# Side-chain swaps in a minibinder against a fish CS domain-containing protein

A tryptophan in a target loop marked the site, with a phenylalanine nearby and an acidic stretch just beyond. The target was a CS domain-containing protein from ray-finned fish (Actinopterygii), and the design was a helical minibinder of 63 residues. All structures and binding outcomes here were computed, not measured.

Target sequence: MNKPKITRPEVSQPAHALWFDRKKYVTINFTVQKPKDVQVDIQPDKMILCCKNDTDDIFYNELYFYDKVQIHDSRERVYDRTINVLLRKVKPDCAWPRLQKDPAKPSWICVDFENWRDWEHDEEEGKEEFDRYMDMIQEMSSGNKGEAPDMGDLSDSD

Starting binder: SFMERALRAKVEELIEKIRREFGYNVKRLREPLEQAETEEEFRSYLRFLNRLYRRLKRAKANQ

Predicted structure:
């Protein structure tokens, strides 16, 4: 039996969305007070949210993504003041410059500046430090030290 | 508004400082600024940029 299609209500409003990306995932938090009747449909190129808040206002969001996501590893979780959506990127090494496909940003999408990171730069820095550390250990090993490498020091997150 | 313009200018100034002082590739740092509209957004981004600046300064001092 096919999953029921989410139909746009005649009267609704978009929920405000805060988002950020990381290497493998995009996180979206839709602001809805005590969400109920929550329907989320995640497809590779888009998602649809339909729900009500605690005063029965109807929220509907249709979002076409900047790039493709993997359905199997994407999910939503409903909390008291937010609907958290986690999207697994098909291309995990590609930072999203925006959440939506259309360069024109809808007013309900905002960057989550508290969680935003330049994660590509941070990974490059961590790899360079680790590579230098491994090179230093190998140089020390040429002086007849047979010690195993220390794998614990790649911390650069804020 | 005046406050929003002032905060945007501080964000832009701090990004340029990070580029100049550390040789940081700031391309990705400008992307969120293009989407910021409110005073709260600019203040949140300034907090992030100040943390980044302090981290970079600390790392340089330890070289």
């Amino acid at each position: 039996m096919n999953k029921p299609k989410i139909t746009r209500p005649e009267v609704s409003q978009p929920a405000h969305a805060l988002w950020f990306d990381r290497k493998k995932y995009v996180t979206i938090n839709f602001t809805v007070q005590k969400p109920k009747d929550v329907q989320v449909d995640i497809q590779p190129d888009k998602m649809i949210l339909c729900c009500k808040n605690d005063t029965d206002d109807i929220f509907y969001n249709e979002l076409y993504f900047y790039d493709k996501v993997q359905i199997h590893d994407s999910r939503e979780r409903v909390y008291d003041r937010t609907i958290n959506v986690l999207l697994r990127k098909v291309k995990p090494d590609c930072a999203w410059p925006r959440l939506q496909k259309d360069p024109a940003k809808p007013s309900w999408i905002c960057v989550d500046f508290e969680n935003w990171r330049d994660w590509e730069h941070d990974e490059e820095e961590g790899k360079e430090e680790f590579d230098r550390y491994m090179d230093m250990i190998q140089e020390m090993s040429s002086g007849n030290k047979g010690e195993a490498p220390d794998m614990g020091d790649l911390s650069d997150s804020d | 508004s005046f406050m929003e313009r002032a905060l945007r200018a501080k964000v832009e100034e701090l990004i340029e400082k990070i580029r100049r002082e550390f040789g940081y590739n700031v391309k990705r740092l400008r992307e969120p600024l293009e989407q910021a509209e409110t005073e709260e957004e600019f203040r949140s981004y300034l907090r992030f940029l100040n943390r980044l600046y302090r981290r970079l300064k600390r790392a340089k001092a330890n070289q």

In the starting model, binder helices 2 and 3 gathered around target W116 and F113, with salt bridges around the edges. Each round was compared with the baseline, the best design up to that point.

## Round 1: Q35I

Binder Q35, on helix 2, lay against target K105 and V111. Under the Q35I variant, interaction with the target was predicted to be strongly disfavoured. No reliable pose emerged to explain why, though a branched, nonpolar side chain may have been a poor substitute for a flexible amide.

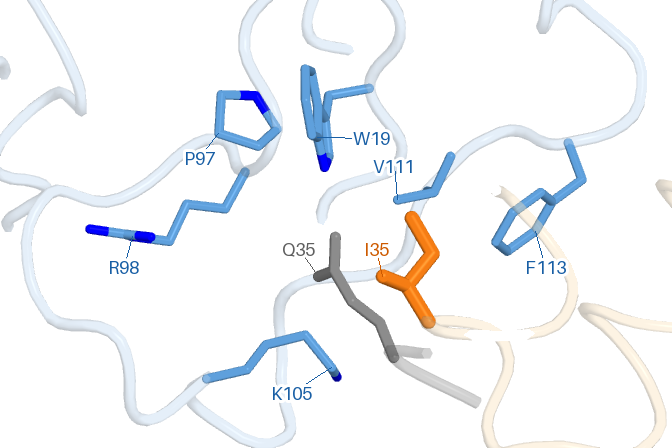
Q35I near target K105 and V111, with the old side chain gray, the new one orange and target residues blue. Throughout, dashed lines are the polar contacts of just the one model drawn; only those that persist from model to model count as bonds in the text.

## Round 2: R55K

Binder R55, on helix 3, formed a salt bridge with target D122. Once R55K was introduced, the predicted interaction persisted essentially unaltered, and the baseline stayed. The pose moved and the lysine found no lasting partner, suggesting that this bridge was dispensable.

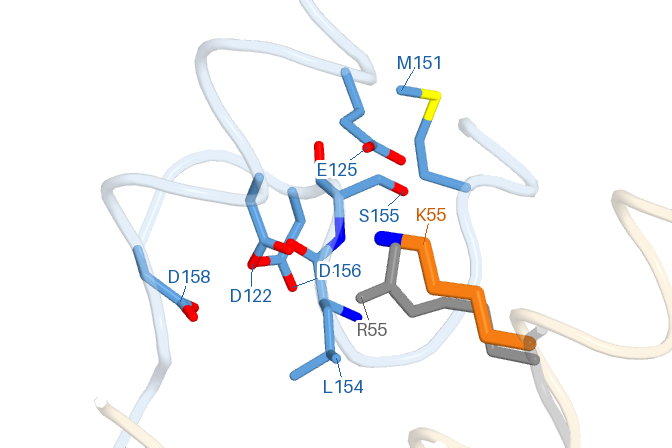
R55K with target D122 and E125.

## Round 3: R28L

Binder R28, on helix 2, rested on target A95 and W116 and paired with E120. R28L against the baseline gave a large predicted advantage to the baseline. The variant could not be placed with confidence. Arginine offers both a hydrocarbon stem and a charged tip, and leucine probably could not do both jobs.

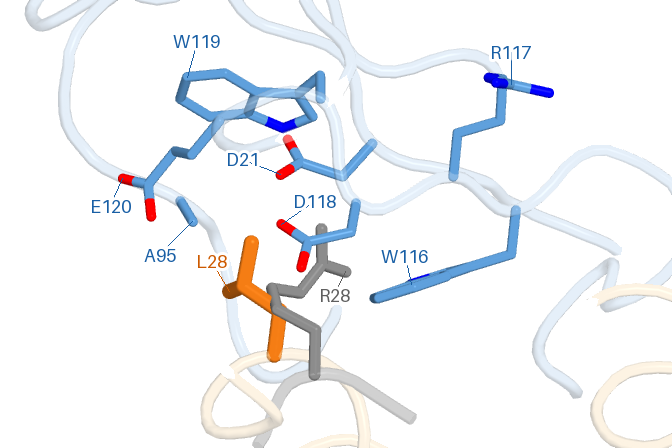
R28L with target A95, W116 and E120.

## Round 4: E31D+E37Q

Binder E31, on helix 2, touched target P97, while binder E37, in the following loop, formed a salt bridge with target K105. Following E31D+E37Q, the complex was predicted to be more stable, and the pair entered the baseline.

D31 still touched P97 in a shifted pose, and Q37 both hydrogen-bonded to K105 and lay against it. The neutral amide may have fitted the lysine more closely, but neither swap was tested alone.

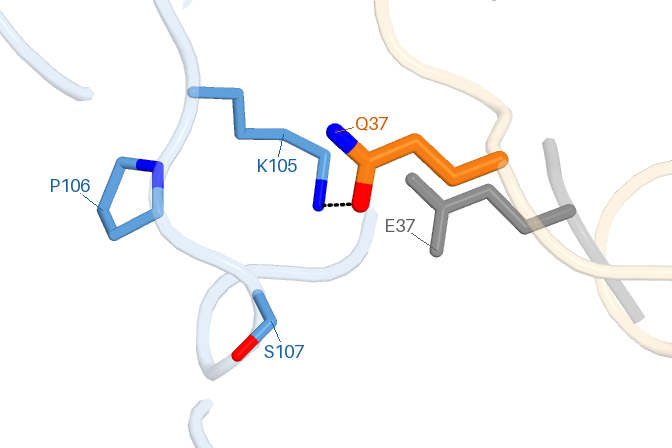
E37Q with target K105, P106 and S107.

## Round 5: Q35W+S44W

Binder Q35 now touched target R98, K105 and V111 and hydrogen-bonded to Q100. Binder S44, on helix 3, met target F113. Under Q35W+S44W, the modelled interaction was heavily disfavoured.

W35 bonded to the target backbone at P97 but gave up the Q100 hydrogen bond and the V111 contact, while W44 lay on F113 and E114. The binder shifted: its R28 gained a bridge to D21, its E41 left C110, and its R47 lost the bridge to E114. Two indoles may have been too bulky for the earlier arrangement.

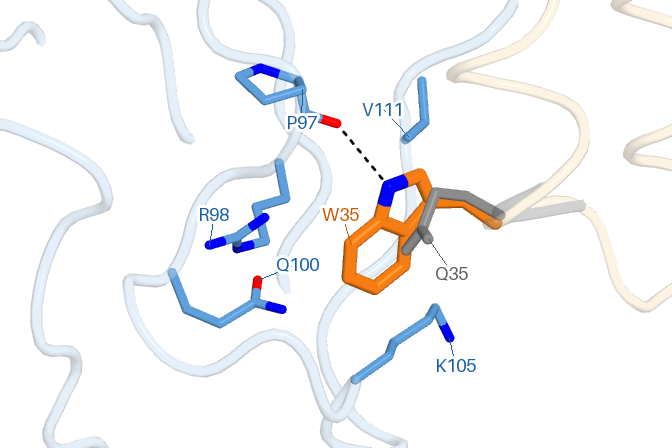
Q35W with target P97, R98, Q100 and K105.

## Round 6: R58K

Binder R58, late in helix 3, had no persistent target contact. Once R58K was introduced, computed binding held about level, and the swap was not kept. The lysine was equally unengaged, which fitted the result. Elsewhere, binder E41 traded contact with target F113 for a bridge to K105.

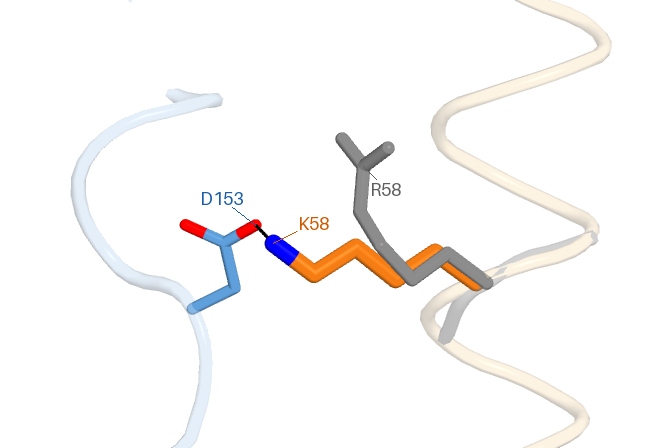
R58K with target D153.

## Round 7: Y45L+R47N

On binder helix 3, Y45 leaned on target F113 and R47 paired with target E114. Between Y45L+R47N and the baseline, predicted binding favoured the baseline by a wide margin. The variant had no dependable pose. Losing the aromatic ring, the charge pair or both could have been responsible.

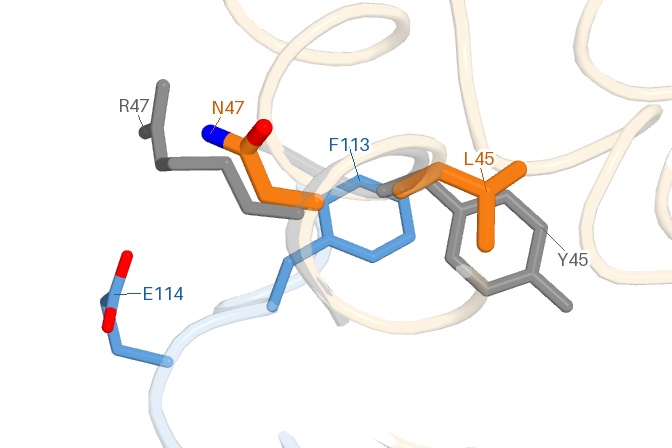
Y45L+R47N, overlaid on the earlier pose, with target F113 and E114.

## Round 8: P32L

Binder P32, within helix 2, sat against target F113 and W116. Following P32L, the modelled complex was more stable, and the swap was carried forward.

L32 kept both aromatic contacts and also reached target V111. Binder R28 gained bridges to D21 and D118, and binder E41 left F113 and paired with K105. Leucine likely filled the hydrophobic patch better. It also restored the backbone NH that proline lacks, which may have steadied the helix.

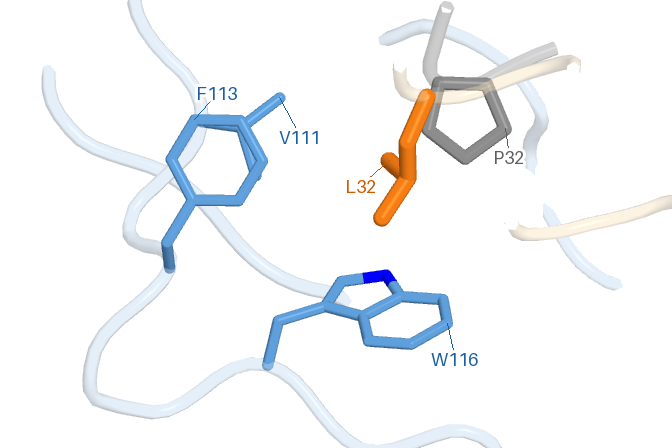
P32L with target V111, F113 and W116.

## Round 9: E41W

Binder E41, on helix 3, bridged to target K105 and touched C110. Once E41W was introduced, the predicted interaction weakened.

W41 settled on target F113 and could not replace the charge pair. Binder Q35 lost its contact with K105, Q37 a hydrogen bond to it, and R47 its bridge to E114. New backbone-mediated hydrogen bonds, from binder E34 to K105 and Q37 to P106, apparently did not make up for the disturbed polar network.

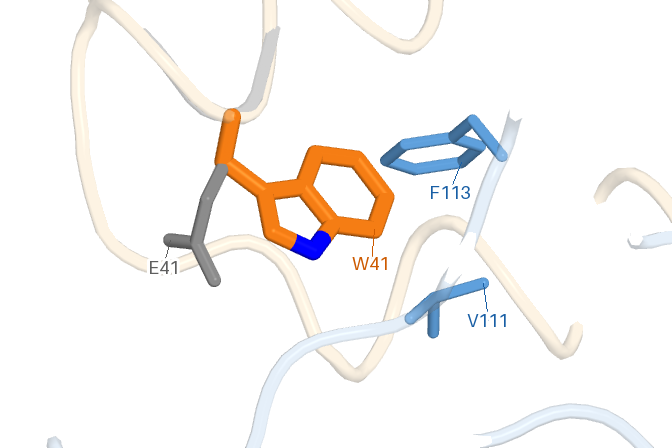
E41W with target V111 and F113.

## Round 10: N25D

Binder N25, in the loop before helix 2, only grazed target D118. N25D against the baseline was a tie in predicted binding, so asparagine stayed. The aspartate brushed target D118 and H121, probably too lightly for its charge to matter.

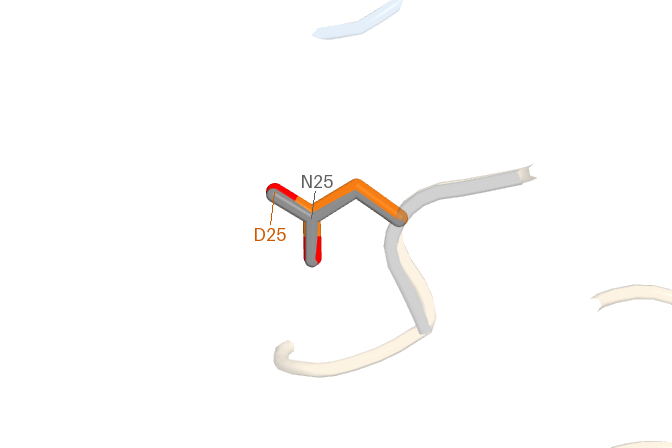
N25D, with no target residue near enough to show.

## Round 11: E41D+R47L

Binder E41 engaged target K105 and C110, and binder R47 bridged to target E114. Following E41D+R47L, the complex was expected to be less stable.

D41 merely skimmed C110 and F113, and L47 had no regular partner. The pose changed, binder Q35 and Q37 each lost a contact with K105, and binder R51 lost its own bridge to E114. Aspartate was perhaps too short to reach the lysine, though its effect could not be separated from losing the arginine.

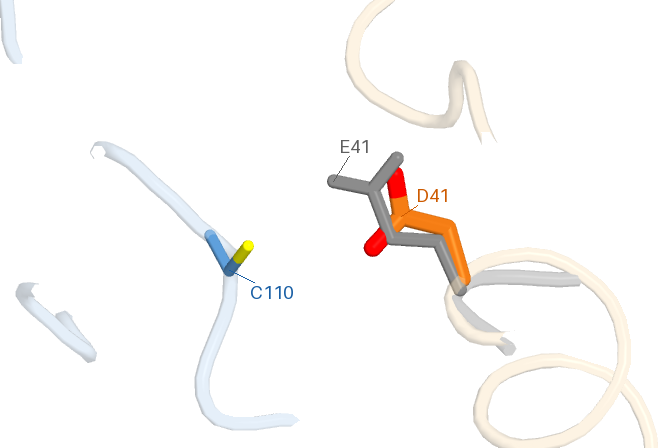
E41D with target C110.

## Round 12: N25R+Y45F

Binder N25 lay at the fringe of target D118, and binder Y45 rested on target F113. Under N25R+Y45F, interaction was predicted to be favoured, and both swaps joined the baseline.

R25 formed a salt bridge with target E124, and F45 kept the F113 contact without a hydroxyl. Binder F48 also reached F113, and binder Q35 hydrogen-bonded to the P103 backbone. A long cation plausibly suited the acidic target helix, but better aromatic packing could equally have contributed.

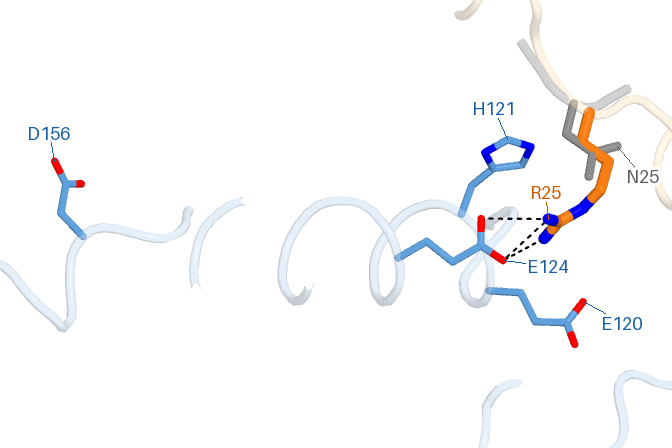
N25R with target E120, H121 and E124.

## Round 13: V11A+A36M

Neither binder V11, on helix 1, nor A36, in the loop after helix 2, touched the target consistently. Once V11A+A36M was introduced, the modelled interaction remained much the same, and the baseline stood. A11 stayed uninvolved, while M36 reached target F113. That gain may have been offset as binder Q35 and R51 lost hydrogen bonds to the target backbone at P103 and F113.

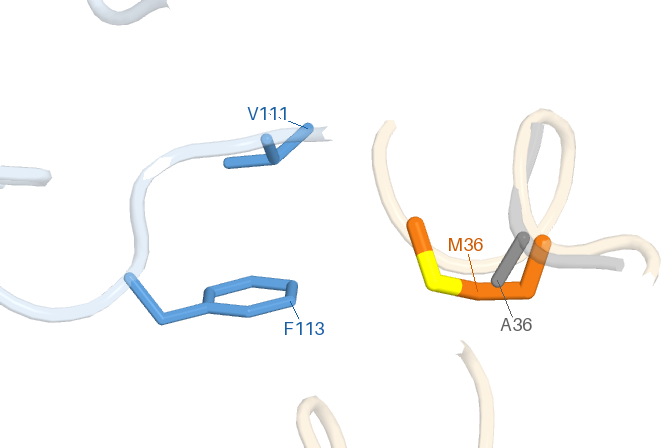
A36M with target V111 and F113.

## Round 14: R30Y

Binder R30, on helix 2, had no settled target partner. R30Y and the baseline came out even in computed binding, and arginine was retained. Tyrosine also stayed off the target. Binder Q35 lost its bond to the P103 backbone, suggesting that this bond alone counted for little.

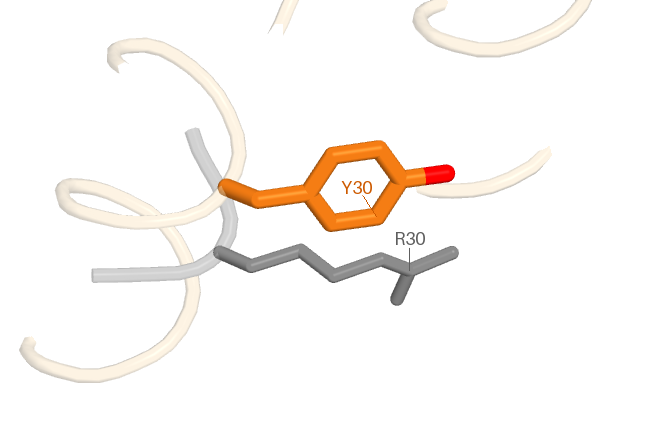
R30Y, with no target residue within drawing range.

## Round 15: Y24N+D31L

Binder Y24, in the loop before helix 2, hydrogen-bonded to target D118 and lay against both D118 and H121. Binder D31 touched target P97. Between Y24N+D31L and the baseline, the predicted advantage went to the baseline.

N24 made no lasting contact, whereas L31 still met P97. Binder R25 exchanged its E124 bridge for a hydrogen bond to H121, and binder L32 lost V111. Removing the tyrosine seemed the likelier cause, although it was not isolated.

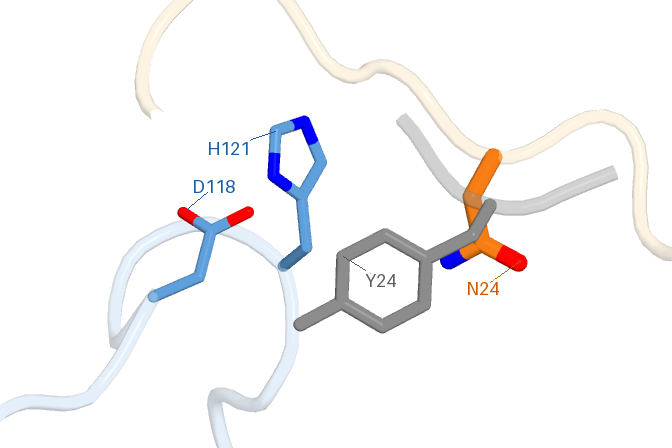
Y24N with target D118 and H121.

## Round 16: Y24T+Q37I

Binder Y24 held target D118 and H121, while binder Q37 lay along target K105, hydrogen-bonding to its side chain and backbone. Following Y24T+Q37I, the complex was predicted to be far less stable.

T24 fell out of contact, and I37 touched K105 without hydrogen bonds. As the pose moved, binder R25 lost its E124 bridge, and Q35 and R51 lost their bonds to the target backbone. Loosening both binder loops together probably accounted for the size of the drop.

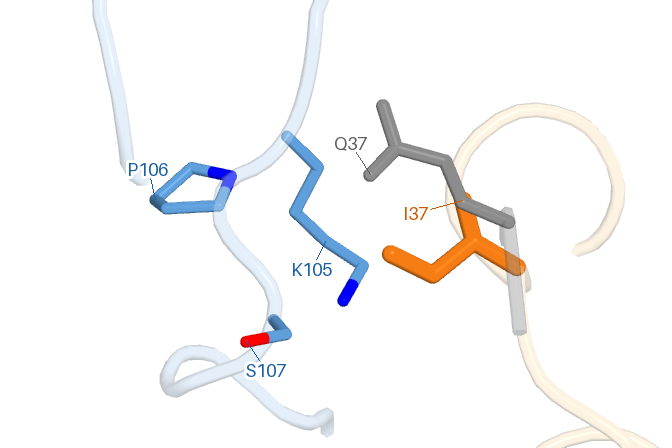
Q37I with target K105, P106 and S107.

## The resulting design

The best design came from round 12 and carried N25R+E31D+P32L+E37Q+Y45F. Its predicted binding was far better than the starting binder's, and its interface was modelled with confidence.

Final binder: SFMERALRAKVEELIEKIRREFGYRVKRLRDLLEQAQTEEEFRSFLRFLNRLYRRLKRAKANQ

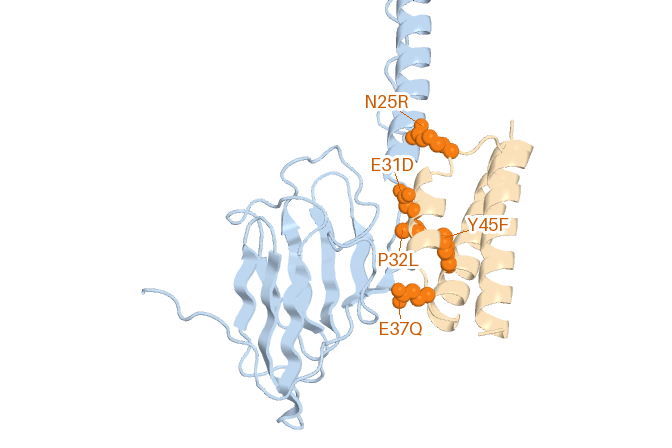
The whole final complex, with the target pale blue, the binder pale orange and side chains that differ from the start as orange spheres.

## What this target wants from a binder

The predictions favoured hydrophobic cover over target V111, F113 and W116, supplied by binder L29, L32, F45 and F48. Leucine in place of proline at 32 was the only gain traced to a single swap. Position 45 accepted either tyrosine or phenylalanine.

Around that core, the models preferred long polar side chains. Binder R28 lay on target W116 and paired with D21, while binder R25 and R51 reached target E124 and E114. Binder Q35, Q37 and E41 surrounded target K105, and binder Y24 offered a ring and a hydroxyl to the D118 and H121 region.

The predictions argued against leucine at 28, isoleucine at 35 and tryptophan at 41. Paired swaps also cautioned, less directly, against small residues at 24, tryptophans at 35 and 44, isoleucine at 37, and removing R47 alongside aspartate at 41 or leucine at 45. Swaps at binder 11, 30, 36, 55 and 58 brought no predicted benefit.